# Reading a nanobody's interface with ClpS

The starting design is a 124-residue nanobody that sits with CDR2 and CDR3 against a largely helical surface of ClpS, the ATP-dependent Clp protease adapter from the Rhizobium/Agrobacterium group.

Target sequence: MANQVGLKQQTATKPKVERPKLYKVLLHNDDYTPREFVVLVLKVVFRMGEEASQKVMITAHRMGSCVVVVCPKDVAETKVTEAMDLAKDAEFPLMFTAEPEE

Starting nanobody: QVQLVESGGGLVQAGDSLRLACAASGITINDYTMGWFRQAPGKEREYIARIIRGLDFTYYADSVKGRYTISRDNAKNTAYLQMNSLKPEDTANYYCAARGKGKRGSLIEGYDYWGQGTQVTVSS

Numbering is sequential along each chain, not an antibody scheme, and residues belong to the nanobody unless marked as the target's. Every structure, and every call on whether binding rises, falls or holds, is computed rather than measured.

In CDR2, L55 and F57 cover a hydrophobic patch formed by target F37, L40, V44, L86 and F92. Beside it lies a more polar stretch, where R53 forms a salt bridge with target D89 and CDR3 hydrogen-bonds to target D89 and E91. Each candidate is built from and compared with the reference, meaning the best design so far.

## CDR2 on the hydrophobic patch

F57Y is predicted to make the nanobody a far stronger binder than the starting design. Both rings lie against target E36, F37, L40 and F92, so the contacts do not explain the gain. One possibility is that the hydroxyl suits the polar edge of the patch while the ring keeps its packing. Y57 is carried forward.

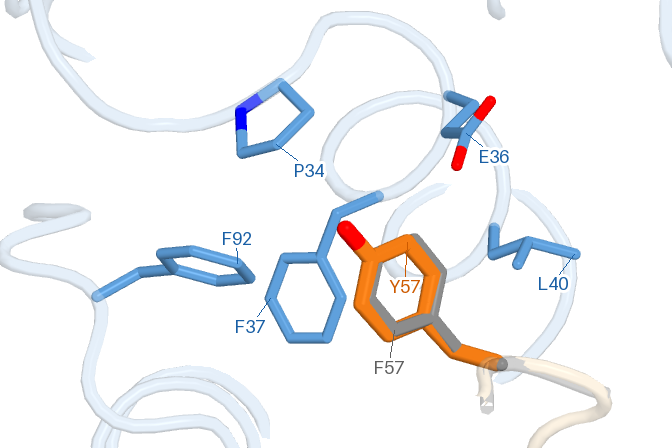
F57Y beside target E36, F37, L40 and F92, with the old side chain gray, the new one orange and target residues blue. The close-ups each come from a single predicted structure, whose polar contacts are dashed; the discussion ignores those that don't recur across predictions.

## Around target K88 to E91

With R50Y in CDR2 and S106Y in CDR3, the next candidate is expected to bind more weakly than the reference. R50 has a salt bridge to target E91, whereas Y50 only grazes target A90. Y106 turns serine's marginal contact with target E91 into packing and a hydrogen bond. Elsewhere, K101 gains a salt bridge to target D85 and G102 loses a backbone hydrogen bond to target K88. Losing the charge at 50 may outweigh the additions, but this pair cannot assign blame.

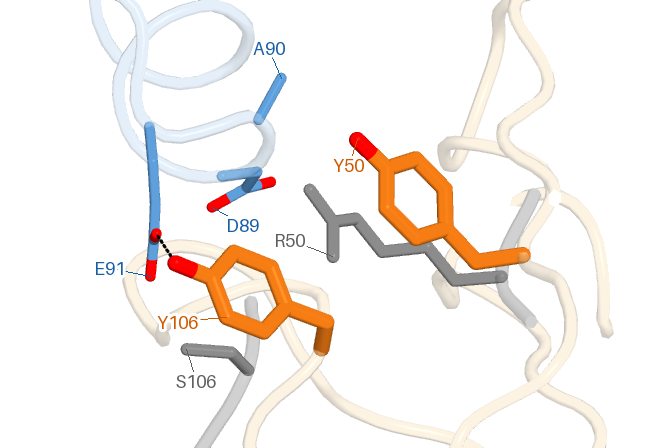
R50Y and S106Y near target D89, A90 and E91.

The G102K candidate shows reduced predicted binding. This CDR3 glycine hydrogen-bonds through its backbone to target K88 and D89, and lysine keeps only the latter bond. New contacts from R53 to target D89 and from K101 to target D85 do not compensate. The loop may depend on glycine's small size or backbone freedom.

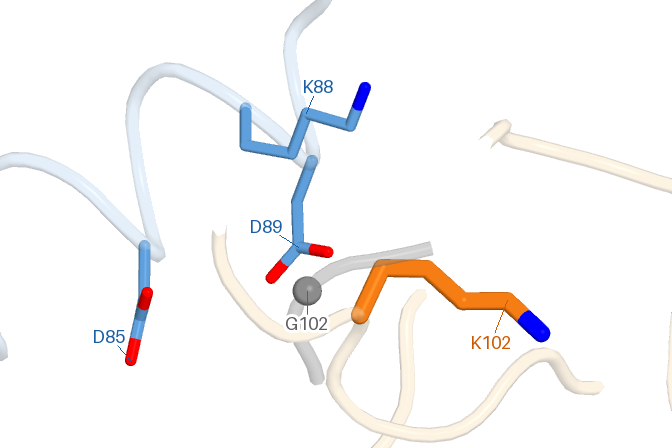
G102K with target D85, K88 and D89.

## The middle of CDR2 and neighboring CDR1

If the nanobody acquires I52E and L55N, the modelled complex becomes far less stable. In the reference, I52 rests against target D89 and A90, and L55 nestles among target F37, L40, V44 and L86. The candidate cannot be placed reliably, so its contacts are unknown. An acid beside target D89 and a polar amide on a hydrophobic surface are both plausible causes.

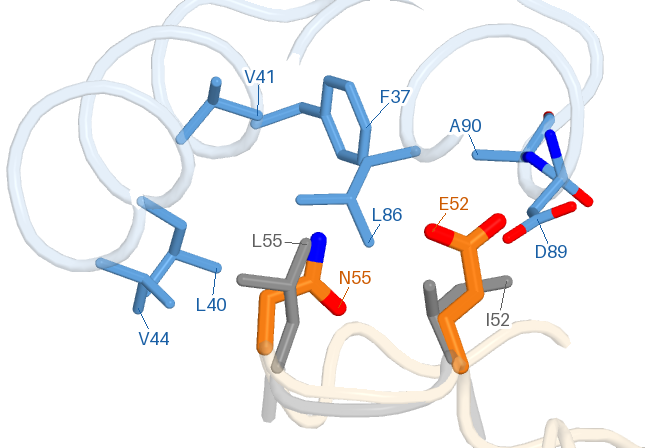
I52E and L55N laid onto the reference pose, with target F37, L40, V44, L86, D89 and A90.

T33S, in CDR1, is predicted to weaken binding. Threonine and serine both just brush target D89, so the contacts offer no explanation. The missing methyl group might matter for the nanobody's own packing.

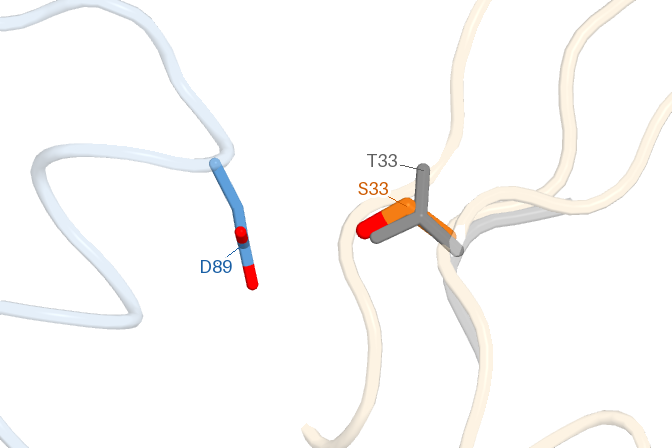
T33S next to target D89.

## CDR2 and CDR3 near target L86 and E91

Set against the reference, a candidate with R50K and G54K binds more tightly in the prediction. K50 preserves the salt bridge to target E91 and adds a hydrogen bond to the backbone of target D89. Where G54 hardly reaches target V44, K54 lies against target L86, presumably using the hydrocarbon part of its side chain. G102 loses its backbone bond to target K88. Either lysine could be responsible for the gain, and both join Y57 in the new reference.

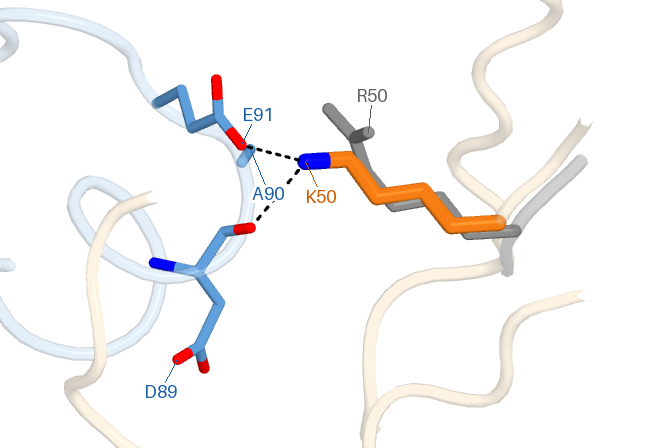
R50K with target D89, A90 and E91.

S106Y on its own shows lower computed binding. This time tyrosine, like serine, only skims target E91. Y59 gains a hydrogen bond to the backbone of target A90, while K50 loses its bond to target D89. The ring appears to add bulk without a useful contact of its own.

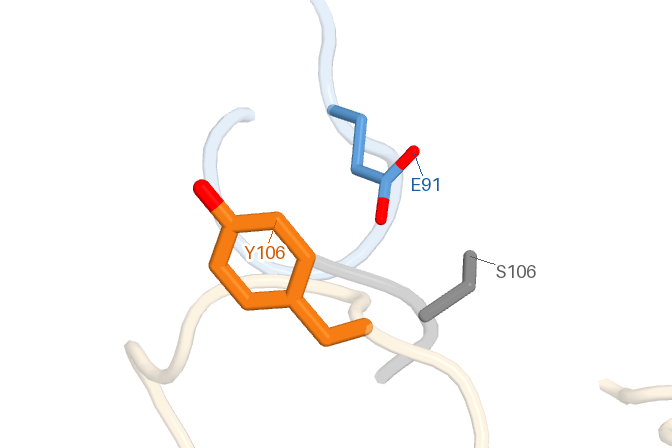
S106Y beside target E91.

With K54Y, the complex is expected to be less stable. Lysine's packing against target L86 gives way to glancing contacts with target V44 and L86. A flexible chain may settle onto this surface more easily than a rigid ring, so K54 stays.

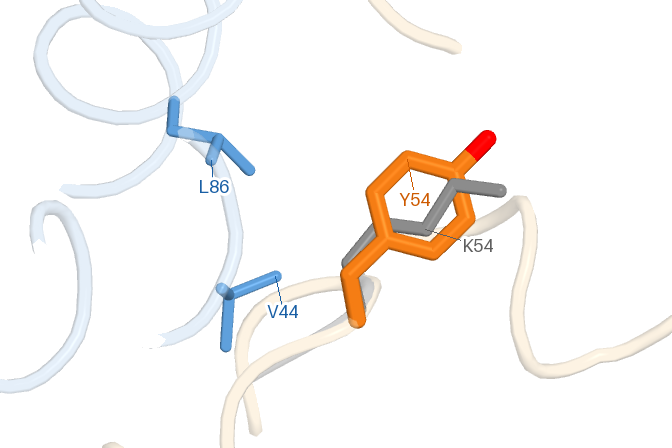
K54Y near target V44 and L86.

## The patch and its CDR3 flank

Together, L55D and R104P are predicted to make the nanobody a far weaker binder. They replace the leucine that covers target F37, L40, V44 and L86 and the CDR3 arginine that leans on target K88, and no dependable pose emerges. Burying a carboxylate is costly, and proline could distort the loop. Both candidates that make position 55 polar fare very poorly, although each carries a second mutation.

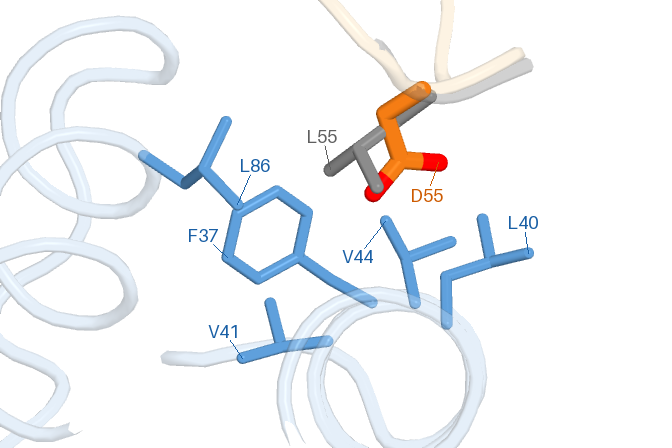
L55D superimposed on the reference pose, with target F37, L40, V41, V44 and L86.

Compared with the reference, Y57D binds more weakly in the model. Aspartate still meets target F37 and L40 but loses target E36 and F92, while Y59 picks up packing against target A90 and F92. The likely costs are reduced coverage of the patch and a negative charge near target E36.

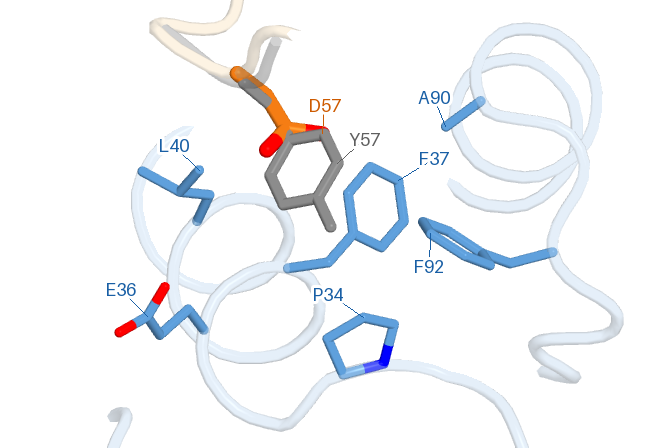
Y57D among target E36, F37, L40, A90 and F92.

## Along target D85 to E91

The G102R candidate shows a drop in predicted binding. Arginine retains the backbone bond to target D89, K101 gains contact with target D85, and the S106 backbone bonds to target K88. However, K50 loses its hydrogen bond to target D89. Lysine and arginine both fall short at 102 despite new contacts nearby, which supports a preference for glycine.

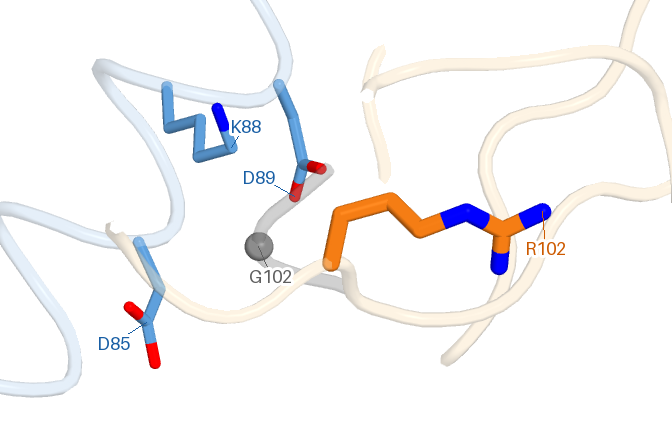
G102R with target D85, K88 and D89.

Introducing K50Y leaves the modelled complex less stable. Tyrosine gives up the salt bridge to target E91 and the bond to the backbone of target D89 for a faint touch on target A90. L107 gains contact with target E91, without rescuing the result. As a single mutation, this is clearer evidence that a flexible, positive side chain suits position 50 better than tyrosine.

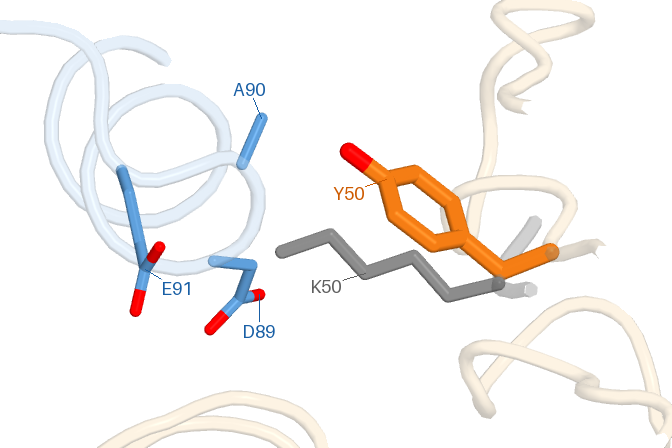
K50Y near target D89, A90 and E91.

G105W, in CDR3, is expected to reduce affinity. Glycine sits at the fringe of target E91, and the much larger tryptophan manages only marginal contact with target K88 and E91. K50 again loses its bond to target D89. The bulk may disturb the loop without finding a pocket to fill.

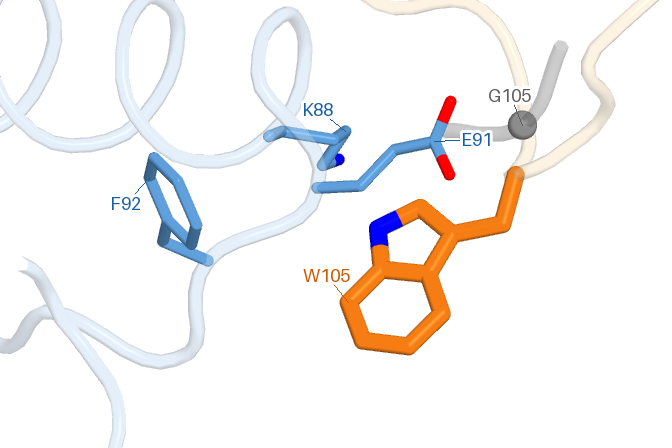
G105W beside target K88, E91 and F92.

## CDR2 from position 53 to 59

The D56E candidate and the reference bind about equally in the prediction. Either acid makes only passing contact with target L40, so the extra methylene seems to matter little. The reference keeps D56.

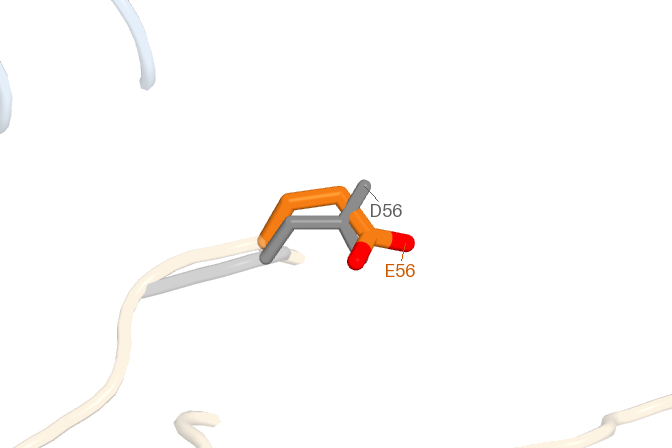
D56E, with no target residue close enough to be drawn.

The Y59F candidate shows improved predicted binding. In the current reference, Y59 has no consistent contact with the target, whereas F59 sits against target A90 and F92. Dropping the hydroxyl probably lets the ring settle onto these nonpolar residues. K50 loses both its bond to target D89 and its salt bridge to target E91, so neither appears indispensable, and the lost bond may not explain the earlier setbacks. F59 is carried forward.

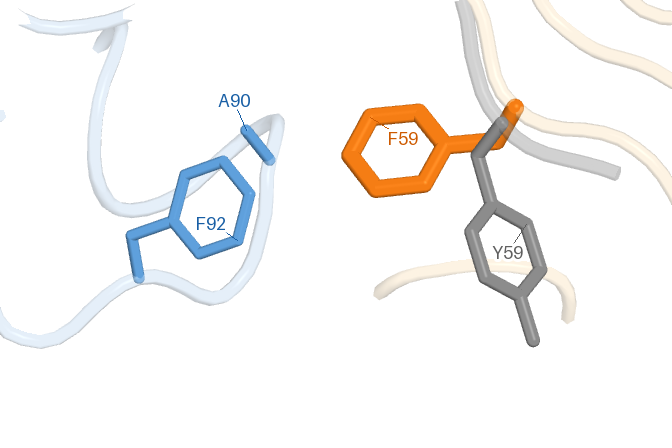
Y59F with target A90 and F92.

With Y57Q, the complex is predicted to be far less stable. Tyrosine spans target E36, F37, L40 and F92, but glutamine keeps only target F37. K50 regains its salt bridge to target E91, which does not offset the loss. Since a neutral replacement also suffers, the missing ring looks like the problem shared with Y57D.

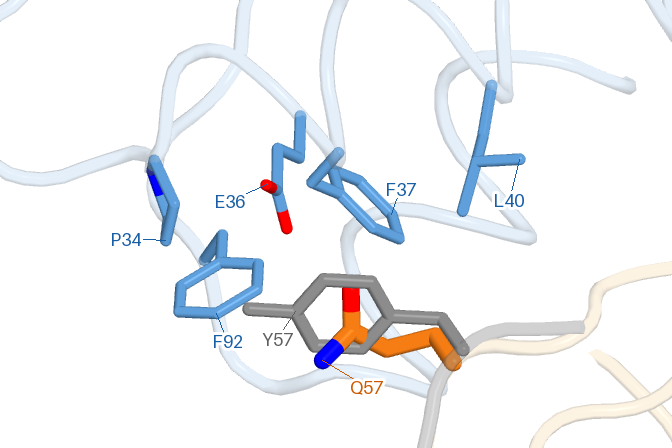
Y57Q among target P34, E36, F37, L40 and F92.

Combining R53L with Y57W is expected to weaken binding. Tryptophan retains tyrosine's partners, target E36, F37, L40 and F92. L53 finds no lasting contact, forfeiting arginine's packing on target L86 and salt bridge to target D89. K54 also leaves target L86, and hydrogen bonds to target D89 shift from R99 and G102 to T33 and K50. These changes point toward R53L, but neither mutation is tested alone.

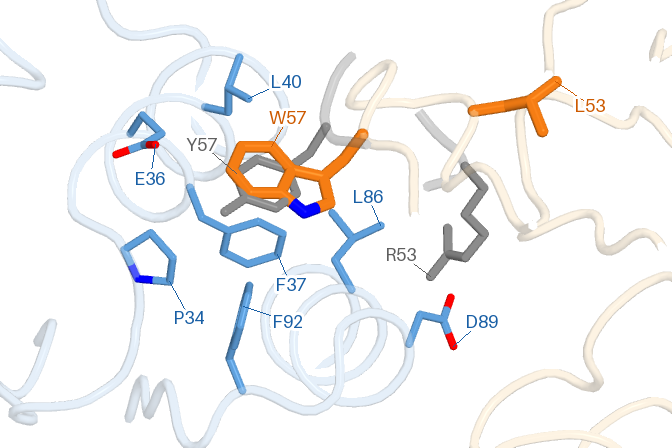
R53L and Y57W with target E36, F37, L40, L86, D89 and F92.

## The whole interface

The best design carries R50K, G54K, F57Y and Y59F. It is predicted to bind far better than the start, and its interface is modelled with confidence.

Final nanobody: QVQLVESGGGLVQAGDSLRLACAASGITINDYTMGWFRQAPGKEREYIAKIIRKLDYTFYADSVKGRYTISRDNAKNTAYLQMNSLKPEDTANYYCAARGKGKRGSLIEGYDYWGQGTQVTVSS

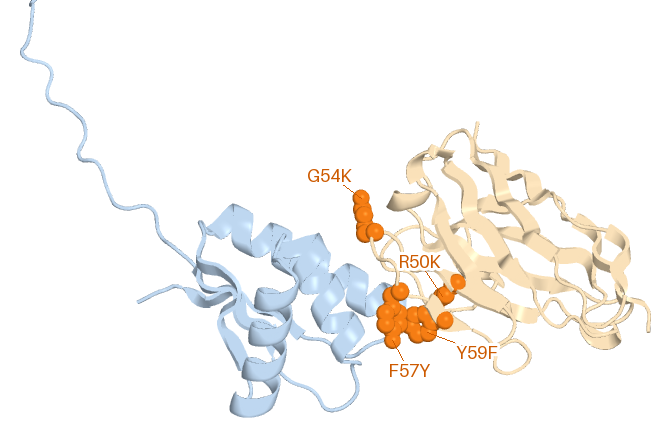
The final complex, with the target pale blue, the nanobody pale orange and side chains that differ from the start as orange spheres.

The predictions favor a hydrophobic core supplied by CDR2: leucine at 55 against target F37, L40, V44 and L86, tyrosine at 57 reaching from target E36 to F92, and phenylalanine at 59 on target A90 and F92. The hydroxyl is favored at 57 and disfavored at 59, so each aromatic site needs its own judgment.

Around that core, the favored design keeps I52 against target D89 and A90, R53 paired with target D89, and lysines at 50 and 54, whose benefit over the original residues is seen only jointly. CDR3 adds hydrogen bonds from R99 to the backbone of target D89, and from the G102 and G105 backbones to target D89 and E91, respectively.

The predictions argue against nonaromatic polar residues at 57, tyrosine at 50, 54 or 106, large side chains at 102 or 105, and serine at 33. On the less direct evidence of paired mutations, they also discourage making 52 or 55 polar, removing the arginine at 53, or placing proline at 104.